# Side-chain changes in a nanobody against an Ogr/Delta-type zinc finger protein

The target was an Ogr/Delta-type zinc finger domain-containing protein from the Bacteroidota/Chlorobiota group, and the binder was a nanobody. None of these nanobodies was made or assayed; every structure and every effect on binding is a prediction.

Target sequence: MEKLKCKYCGAILDTVLLPPENDWGVEYLMVCMNNECSYYVKGWDWMLEKYNVKASYRYKVNTFHGDDGPLSIRSPLDYTGWVVKKFNEKEGG

Starting nanobody: EVQLQESGGGLVQAGGSLRLSCAASGSIDRYKIFGWYRQAPGKQREVVAVINEDGITNYVDSVKGRFTISRDNAKNTVYLQMNSLKPEDTAVYYCNVAYLSGGIKREWGKGTLVTVSS

Predicted complex (target, then binder):
Amino acid sequence: MEKLKCKYCGAILDTVLLPPENDWGVEYLMVCMNNECSYYVKGWDWMLEKYNVKASYRYKVNTFHGDDGPLSIRSPLDYTGWVVKKFNEKEGG
Amino acid sequence: EVQLQESGGGLVQAGGSLRLSCAASGSIDRYKIFGWYRQAPGKQREVVAVINEDGITNYVDSVKGRFTISRDNAKNTVYLQMNSLKPEDTAVYYCNVAYLSGGIKREWGKGTLVTVSS
Repeated sequence: MEKLKCKYCGAILDTVLLPPENDWGVEYLMVCMNNECSYYVKGWDWMLEKYNVKASYRYKVNTFHGDDGPLSIRSPLDYTGWVVKKFNEKEGG
Repeated sequence: EVQLQESGGGLVQAGGSLRLSCAASGSIDRYKIFGWYRQAPGKQREVVAVINEDGITNYVDSVKGRFTISRDNAKNTVYLQMNSLKPEDTAVYYCNVAYLSGGIKREWGKGTLVTVSS
């Protein structure tokens, strides 16, 4: 059993469903929702220092396209209502 | 299969309140996100609020502090409490559910009209 993990903090990624009309054209993303992730934490500091805005990003994997990258957020609560369990998570794939 | 029926729409004066209900018929036993969407004339349909199985919610900024989504899992019903209504909230409100059934499935209600007069 292998679950996808955040490359910055090692946390297991959550399944985040997307609205039907989304920017990626896919049903869901795998997202690091760990509020202690260094990528996320540094993002808040960077965006405030560099651009004077309250924003950050989380690490995401698009399993439909096989790529990874930032997911922009403006609040620690962004996407939290879209987190779901997918399939039989206790046994993995 | 899931069938959704909205109720509670109507005409209300600005500053007033309405409570929308969305009852799901049939058996829903998988992970679910219930949502309210709205579509004003000539505009694209937008998400208003969502709630997942853990009860965690998200809202569009224009309704934060005024609208509250909640769900009653025993009744398979989701609610939208709309307070401090503005004419800009006038729209057809749609209930939506996303659930797992071999893959991700989505169902929409037929919509309920909310009209907010000034």

Residues are numbered sequentially along each chain, without antibody conventions. The starting design used its three binding loops (CDRs) and its framework. Its CDR2 lay along the target's short helix, Thr80 to Trp82, while Ile33 of CDR1 and Ile104 of CDR3 met the target's strand residue Leu17. Framework residues Tyr37 and Trp108 rested on the target's Pro20. Each variant was built from, and compared with, the best design so far, called the reference.

1. The first variant had aspartate in place of Tyr31, leucine in place of Ile33, isoleucine in place of Val50 and threonine in place of Ile56. Tyr31 had no steady contact, Ile33 touched the target's Leu17, Trp82 and Val84, and the other two flanked its helix. What these changes did to predicted binding was weaken it greatly. No reliable pose emerged, and no single change could be blamed.

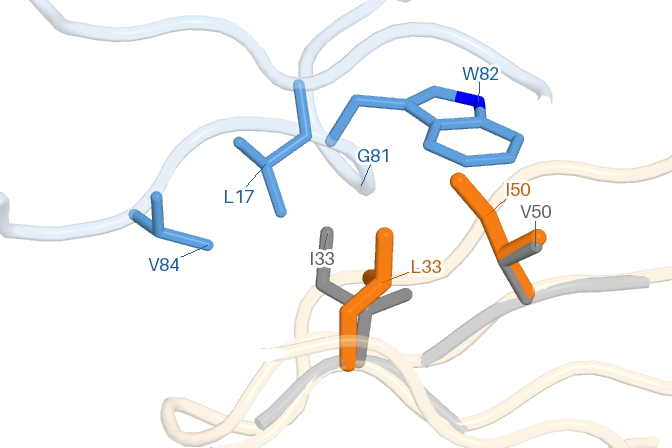
Leu33 and Ile50 laid onto the reference pose near the target's Leu17, Gly81, Trp82 and Val84, with old side chains gray, new ones orange and target residues blue. These views use one predicted model apiece and draw its polar contacts as dashes; some don't hold up in repeat predictions, and the text doesn't count them.

2. Methionine replaced Tyr31, isoleucine Asn52, aspartate Asn58 and isoleucine Leu100. Both CDR2 asparagines had hydrogen-bonded to the target's backbone around the helix, while Leu100 grazed its Lys86 and Phe87. The predicted consequence for complex formation was a large loss. The pose became uncertain, plausibly because both amides were gone.

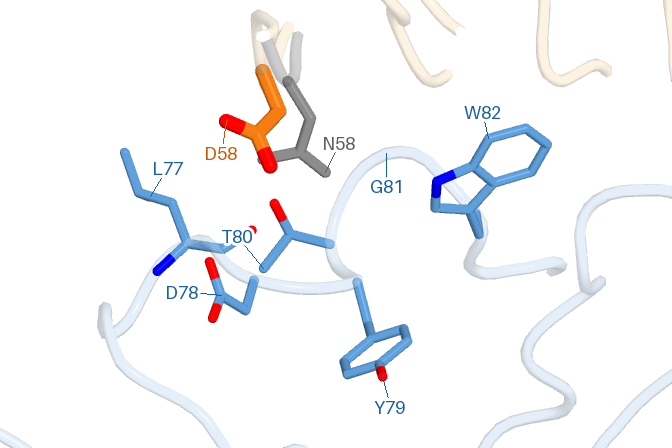
Aspartate in place of Asn58, with the target's Leu77 to Trp82.

3. Asparagine stood in place of both Ile56, which lay against the target's Thr80 and Gly81, and the peripheral Leu100. Binding was evaluated for the pair, which helped in the prediction, and this variant became the reference. Asn56 still touched the target's Thr80, Asn100 brushed its Phe87 and Glu91, and the binder's Arg106 lost a salt bridge to the target's Glu27. These contacts did not explain the gain.

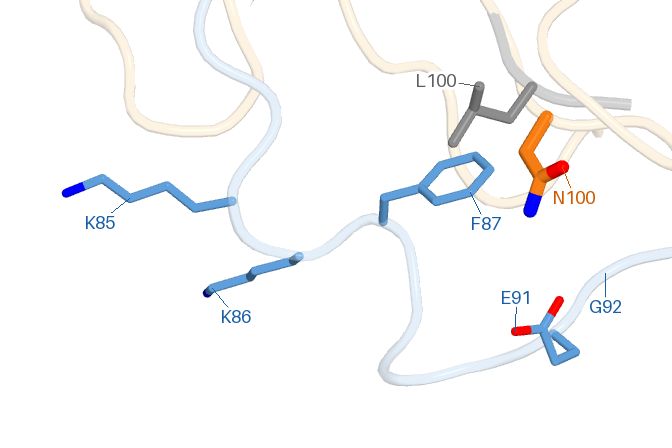
Asparagine in place of Leu100, with the target's Lys86, Phe87 and Glu91.

4. Valine replaced Ile33, lysine Asn52, tyrosine Asn58 and arginine Asn100, altering the contact with the target's Leu17, both backbone-binding amides and a marginal CDR3 position. The effect on modelled binding was to weaken it severely. No dependable complex formed; lysine and tyrosine may have been too long to reproduce the asparagines' hydrogen bonds.

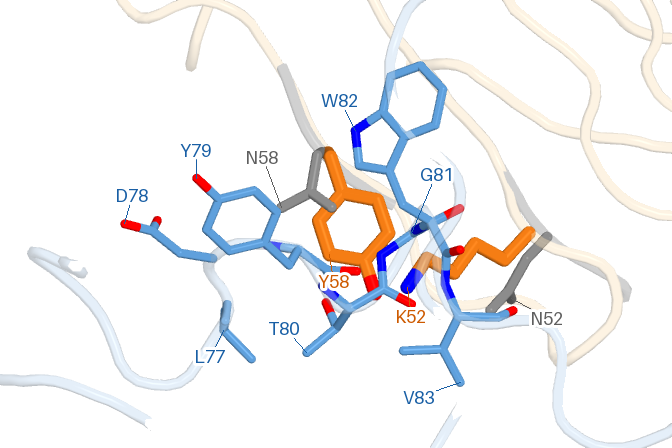
Lys52 and Tyr58 laid onto the reference pose beside the target's Leu77 to Val83.

5. CDR1 received asparagine in place of Arg30, which skimmed the target's Glu91, and tyrosine in place of Ile33, which sat against its Leu17, Trp82 and Val84. The computed consequence was a large loss of binding. The pose was unresolved, perhaps because an aromatic ring crowded that hydrophobic patch.

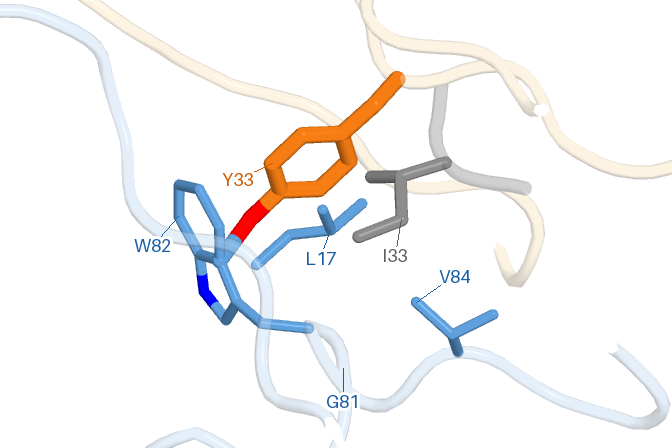
Tyrosine in place of Ile33, with the target's Leu17, Trp82 and Val84.

6. Isoleucine stood in place of Val50, which touched the target's Gly81 and Trp82, and aspartate in place of Asn56, which touched its Thr80. On evaluation, the pair hurt predicted binding badly. No pose could be trusted. Added bulk and a negative charge beside the helix were both possible causes.

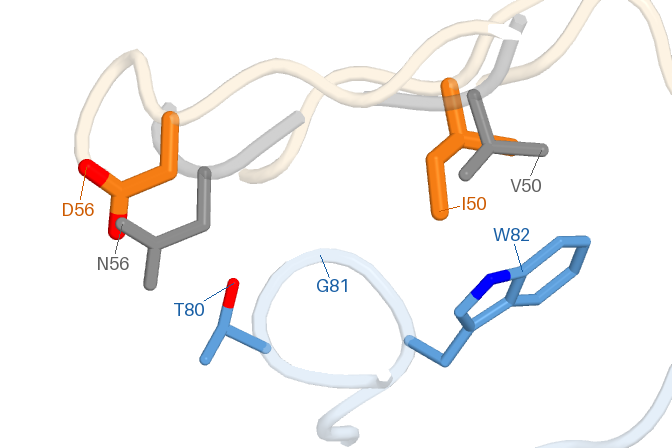
Isoleucine in place of Val50 and aspartate in place of Asn56, with the target's Thr80, Gly81 and Trp82.

7. Serine replaced Thr57, which only grazed the target's helix, and aspartate replaced Asn58, which bonded to the backbone of its Leu77, Thr80 and Gly81. What the pair did to predicted binding was weaken it. Ser57 behaved like threonine, but Asp58 exchanged those bonds for one to the target's Tyr79. Aspartate cannot donate hydrogen bonds to backbone carbonyls as asparagine can, which probably explained the decline.

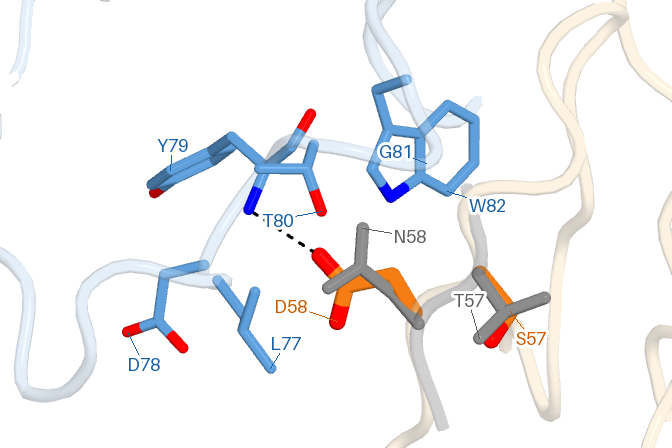
Serine in place of Thr57 and aspartate in place of Asn58, with the target's Leu77 to Trp82.

8. Aspartate stood in place of Tyr31, which lacked a steady partner, and threonine in place of Asn100, which brushed the target's Phe87 and Glu91. The predicted consequence for complex formation was a gain, and both changes entered the reference. Asp31 touched the target's Val84 and Lys86 and hydrogen-bonded to the backbone of Lys85 and Lys86. Thr100 settled against the target's Phe87 and Glu91, and framework Arg45 gained a salt bridge to its Glu21. A short acid seemed suited to this lysine-bearing loop, although either change could have contributed.

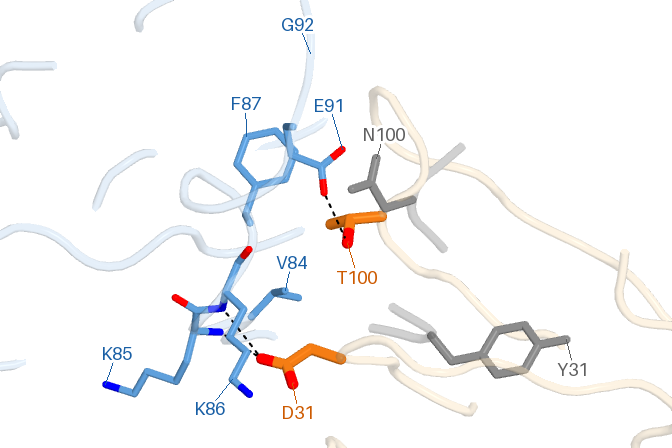
Aspartate in place of Tyr31 and threonine in place of Asn100, with the target's Val84 to Phe87 and Glu91.

9. Glutamate replaced Val50, beside the target's Gly81 and Trp82, and tyrosine replaced Thr100, beside its Phe87 and Glu91. Binding was modelled for this variant and suffered greatly. No credible pose remained. Burying a charge against tryptophan was a likely cost, though the tyrosine may have added to it.

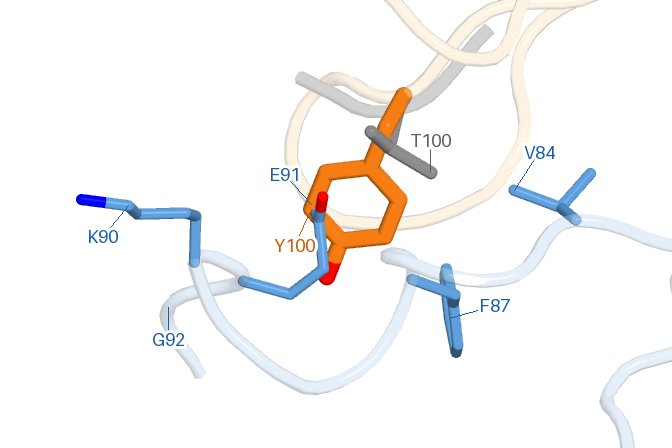
Tyrosine in place of Thr100, laid onto the reference pose near the target's Val84, Phe87 and Glu91.

10. CDR3 received valine in place of Thr100 and leucine in place of Gly102; both old residues touched the target's Glu91, the glycine only faintly. Their effect on predicted binding was to weaken it sharply. The pose shifted, bringing Val100 to the target's Pro19 and Trp82 and Leu102 to its Asp23. The binder's Asp31, Arg45 and Trp108 each lost an interaction. The loop may have needed glycine's flexibility.

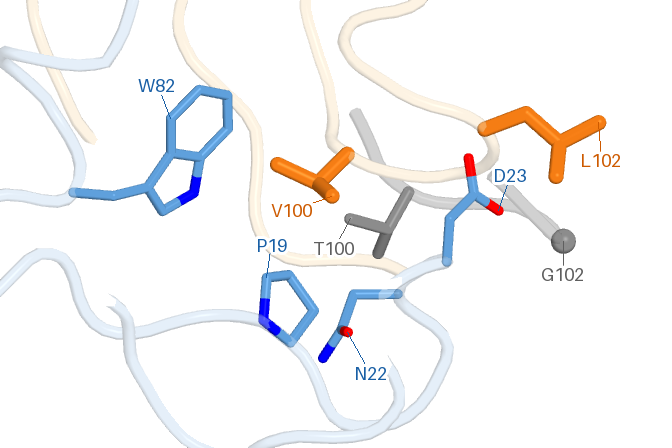
Valine in place of Thr100 and leucine in place of Gly102, with the old binder laid onto the new pose near the target's Pro19, Asp23 and Trp82.

11. Glycine stood in place of Asn52, which bonded to the backbone of the target's Thr80 and Val83, and aspartate in place of Ser101, which had no steady contact. The computed consequence was a loss of binding. Gly52 merely grazed the target's Gly81 and Asp101 found no partner, so the missing amide was the likelier cause.

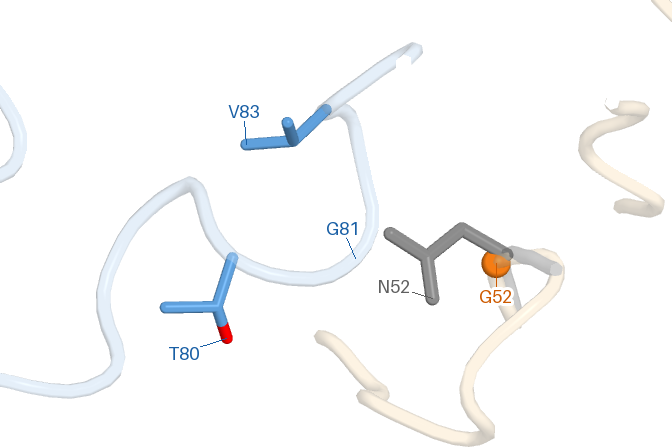
Glycine in place of Asn52, with the target's Thr80, Gly81 and Val83.

12. Isoleucine replaced Val50, aspartate Thr100, asparagine Gly103 and valine Ile104. Val50 had lain on the target's helix, Thr100 and Gly103 had engaged its Glu91, and Ile104 had touched its Leu17, Glu27 and Phe87. On evaluation, the set hurt predicted binding. Ile50 kept valine's contacts, so it could fit. However, Asp100 kept only the target's Phe87, Val104 kept only its Glu27, and Asn103 had no steady partner, suggesting a loosened CDR3.

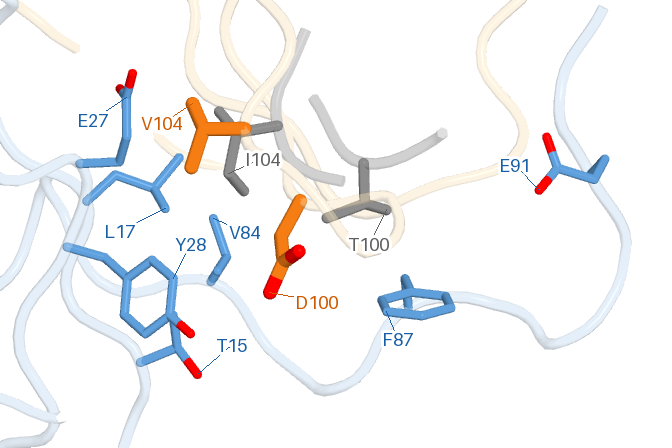
Aspartate in place of Thr100 and valine in place of Ile104, with the target's Leu17, Glu27, Phe87 and Glu91.

13. Serine stood in place of Asn52, with its bonds to the target's backbone, and phenylalanine in place of Thr57, at the edge of the helix. What they did to modelled binding was weaken it greatly. No clear pose was found. Serine may have been too short to reach, or the ring too bulky.

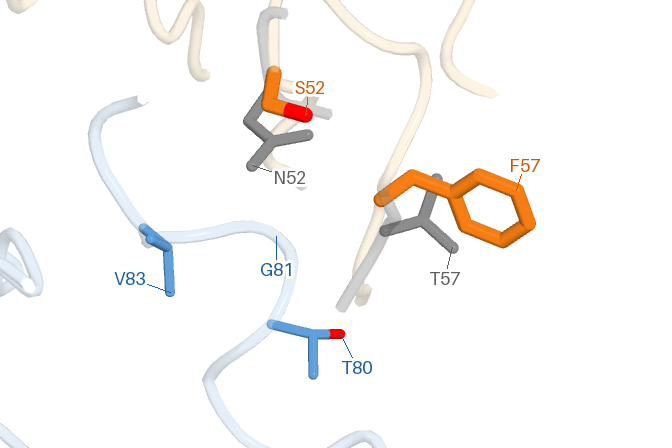
Serine in place of Asn52 and phenylalanine in place of Thr57, with the target's Thr80, Gly81 and Val83.

14. Leucine replaced the backbone-bonding Asn52, and aspartate replaced Ala98, which lightly touched the target's Leu17. The predicted consequence for complex formation was a large loss. The placement was unreliable. Leucine resembles asparagine in size but its side chain cannot hydrogen-bond, and a charge near the target's Leu17 may also have been costly.

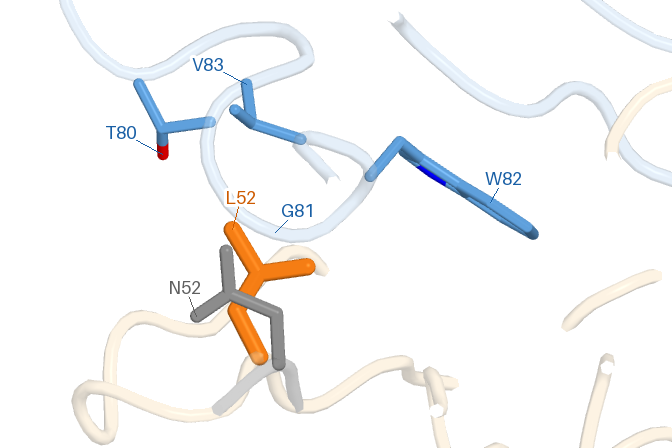
Leucine in place of Asn52, laid onto the reference pose beside the target's Thr80 to Val83.

15. Glutamate stood in place of Asp54, which skimmed the target's Lys85, and histidine in place of Thr100, which met its Phe87 and Glu91. Binding was evaluated for the pair, which neither helped nor hurt appreciably in the prediction, so the reference stood. Glu54 lay more fully against the target's Lys85, and His100 kept only its Phe87. Both positions appeared to allow some variety.

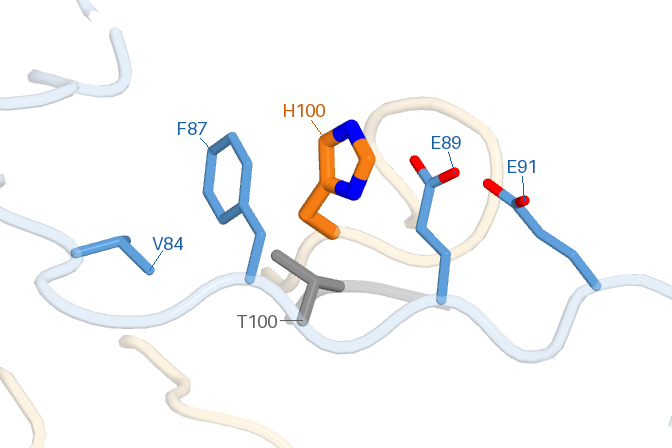
Histidine in place of Thr100, with the target's Val84, Phe87 and Glu91.

16. Glycine replaced the unpartnered Ser101, and lysine replaced Arg106, which bonded to the backbone of the target's Leu18 and lay on its Pro20. Their effect on predicted binding was to weaken it severely. The pose was lost. Lysine kept the charge but lacked arginine's flat, hydrogen-bonding end; the glycine might also have slackened the loop.

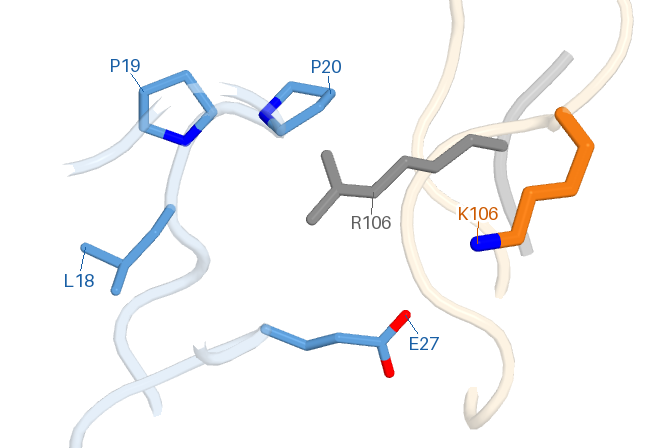
Lysine in place of Arg106, laid onto the reference pose near the target's Leu18, Pro19, Pro20 and Glu27.

17. Leucine stood in place of Asn58, which bonded to the backbone in and before the target's helix, and phenylalanine in place of Ile104, which touched its Leu17, Glu27 and Phe87. The computed consequence was a large loss of binding. No convincing pose appeared, consistent with a need for the amide, although crowding by phenylalanine was also possible.

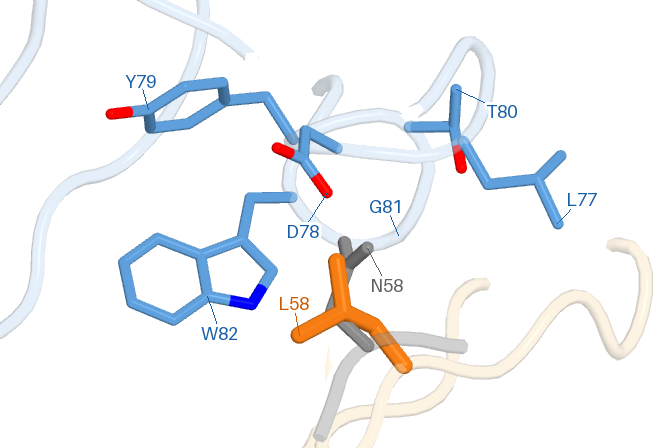
Leucine in place of Asn58, with the target's Leu77 to Trp82.

18. Valine replaced both Ile33 and Ile104, which shared the target's Leu17; aspartate replaced the unpartnered Ser101; and arginine replaced Gly103, whose backbone bonded to the target's Glu91. On evaluation, the set helped predicted binding and became the reference. Val33 kept the target's Leu17 and Trp82, Arg103 formed a salt bridge with its Glu27, and Val104 added a backbone hydrogen bond to that glutamate. Asp101 stayed free, and the binder's Asp31 and Asn58 each lost an interaction. The grip on the target's Glu27 plausibly drove the gain. Arg103 was the only change not already seen in a poorer variant, though it was never tried alone.

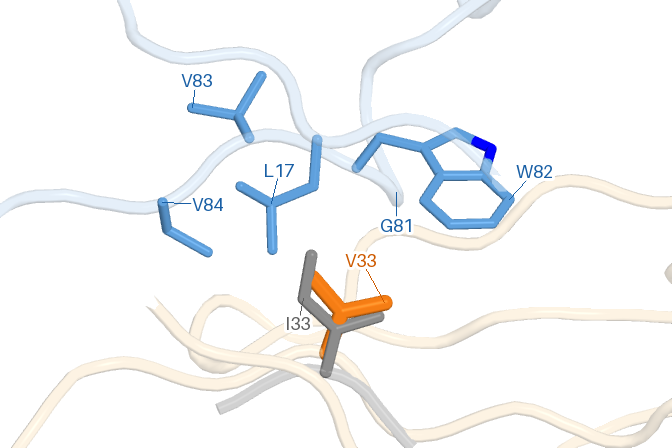
Valine in place of Ile33, with the target's Leu17, Trp82 and Val84.

19. Tyrosine replaced Asp31, lysine Asn52, arginine Asn58 and alanine Gly102. The first three had bonded to the target's backbone, and Gly102 had brushed its Tyr28. What these changes did to predicted binding was weaken it greatly. No reliable pose survived, probably because several short polar anchors were removed together.

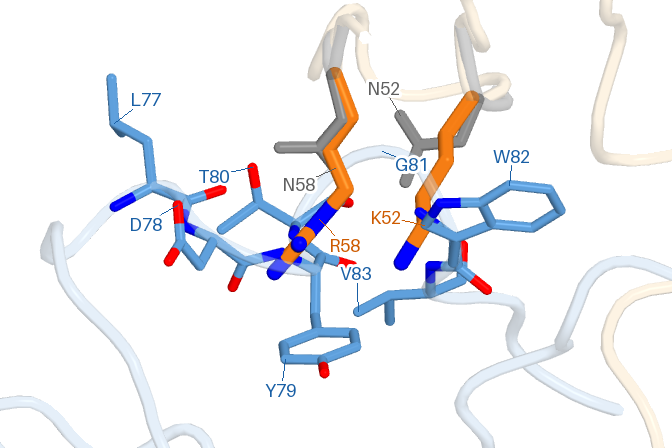
Lys52 and Arg58 laid onto the reference pose beside the target's Leu77 to Val83.

The best design was variant 18, predicted to bind far better than the start and with a confidently modelled interface. It carried Asp31, Val33, Asn56, Thr100, Asp101, Arg103 and Val104.

Final nanobody: EVQLQESGGGLVQAGGSLRLSCAASGSIDRDKVFGWYRQAPGKQREVVAVINEDGNTNYVDSVKGRFTISRDNAKNTVYLQMNSLKPEDTAVYYCNVAYTDGRVKREWGKGTLVTVSS

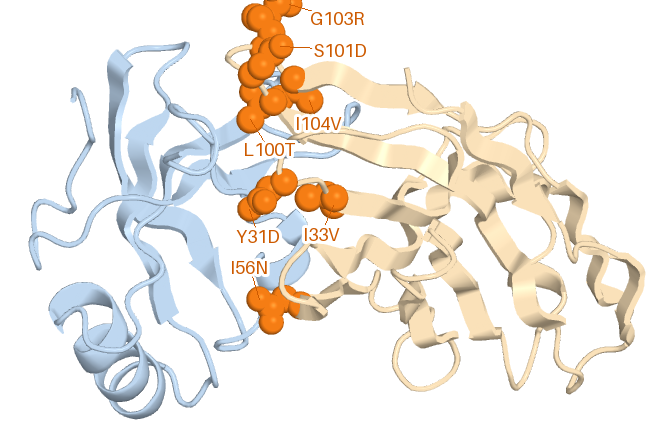
The final complex, with the target pale blue, the binder pale orange and side chains that differ from the start as orange spheres.

The predictions favored a binder that held the target's exposed backbone, from Leu77 to Val83, with asparagines at positions 52 and 58. Every variant that replaced either fared worse, though always alongside other changes. Around the target's Leu17 and Trp82 they favored compact hydrophobic side chains: valine or isoleucine at binder position 33, and valine at 50. Polar and charged residues completed the interface, with the binder's Asp31 on the backbone of the target's Lys85, Arg103 on its Glu27, Arg106 on its Leu18 and Pro20, and framework Arg45 and Asp61 on its Glu21 and Arg74. Small polar residues served at binder positions 56 and 100. The predictions argued, less firmly, against aromatic rings at 33 or 104, a charge at 50, a larger residue in place of Gly102 and lysine in place of Arg106.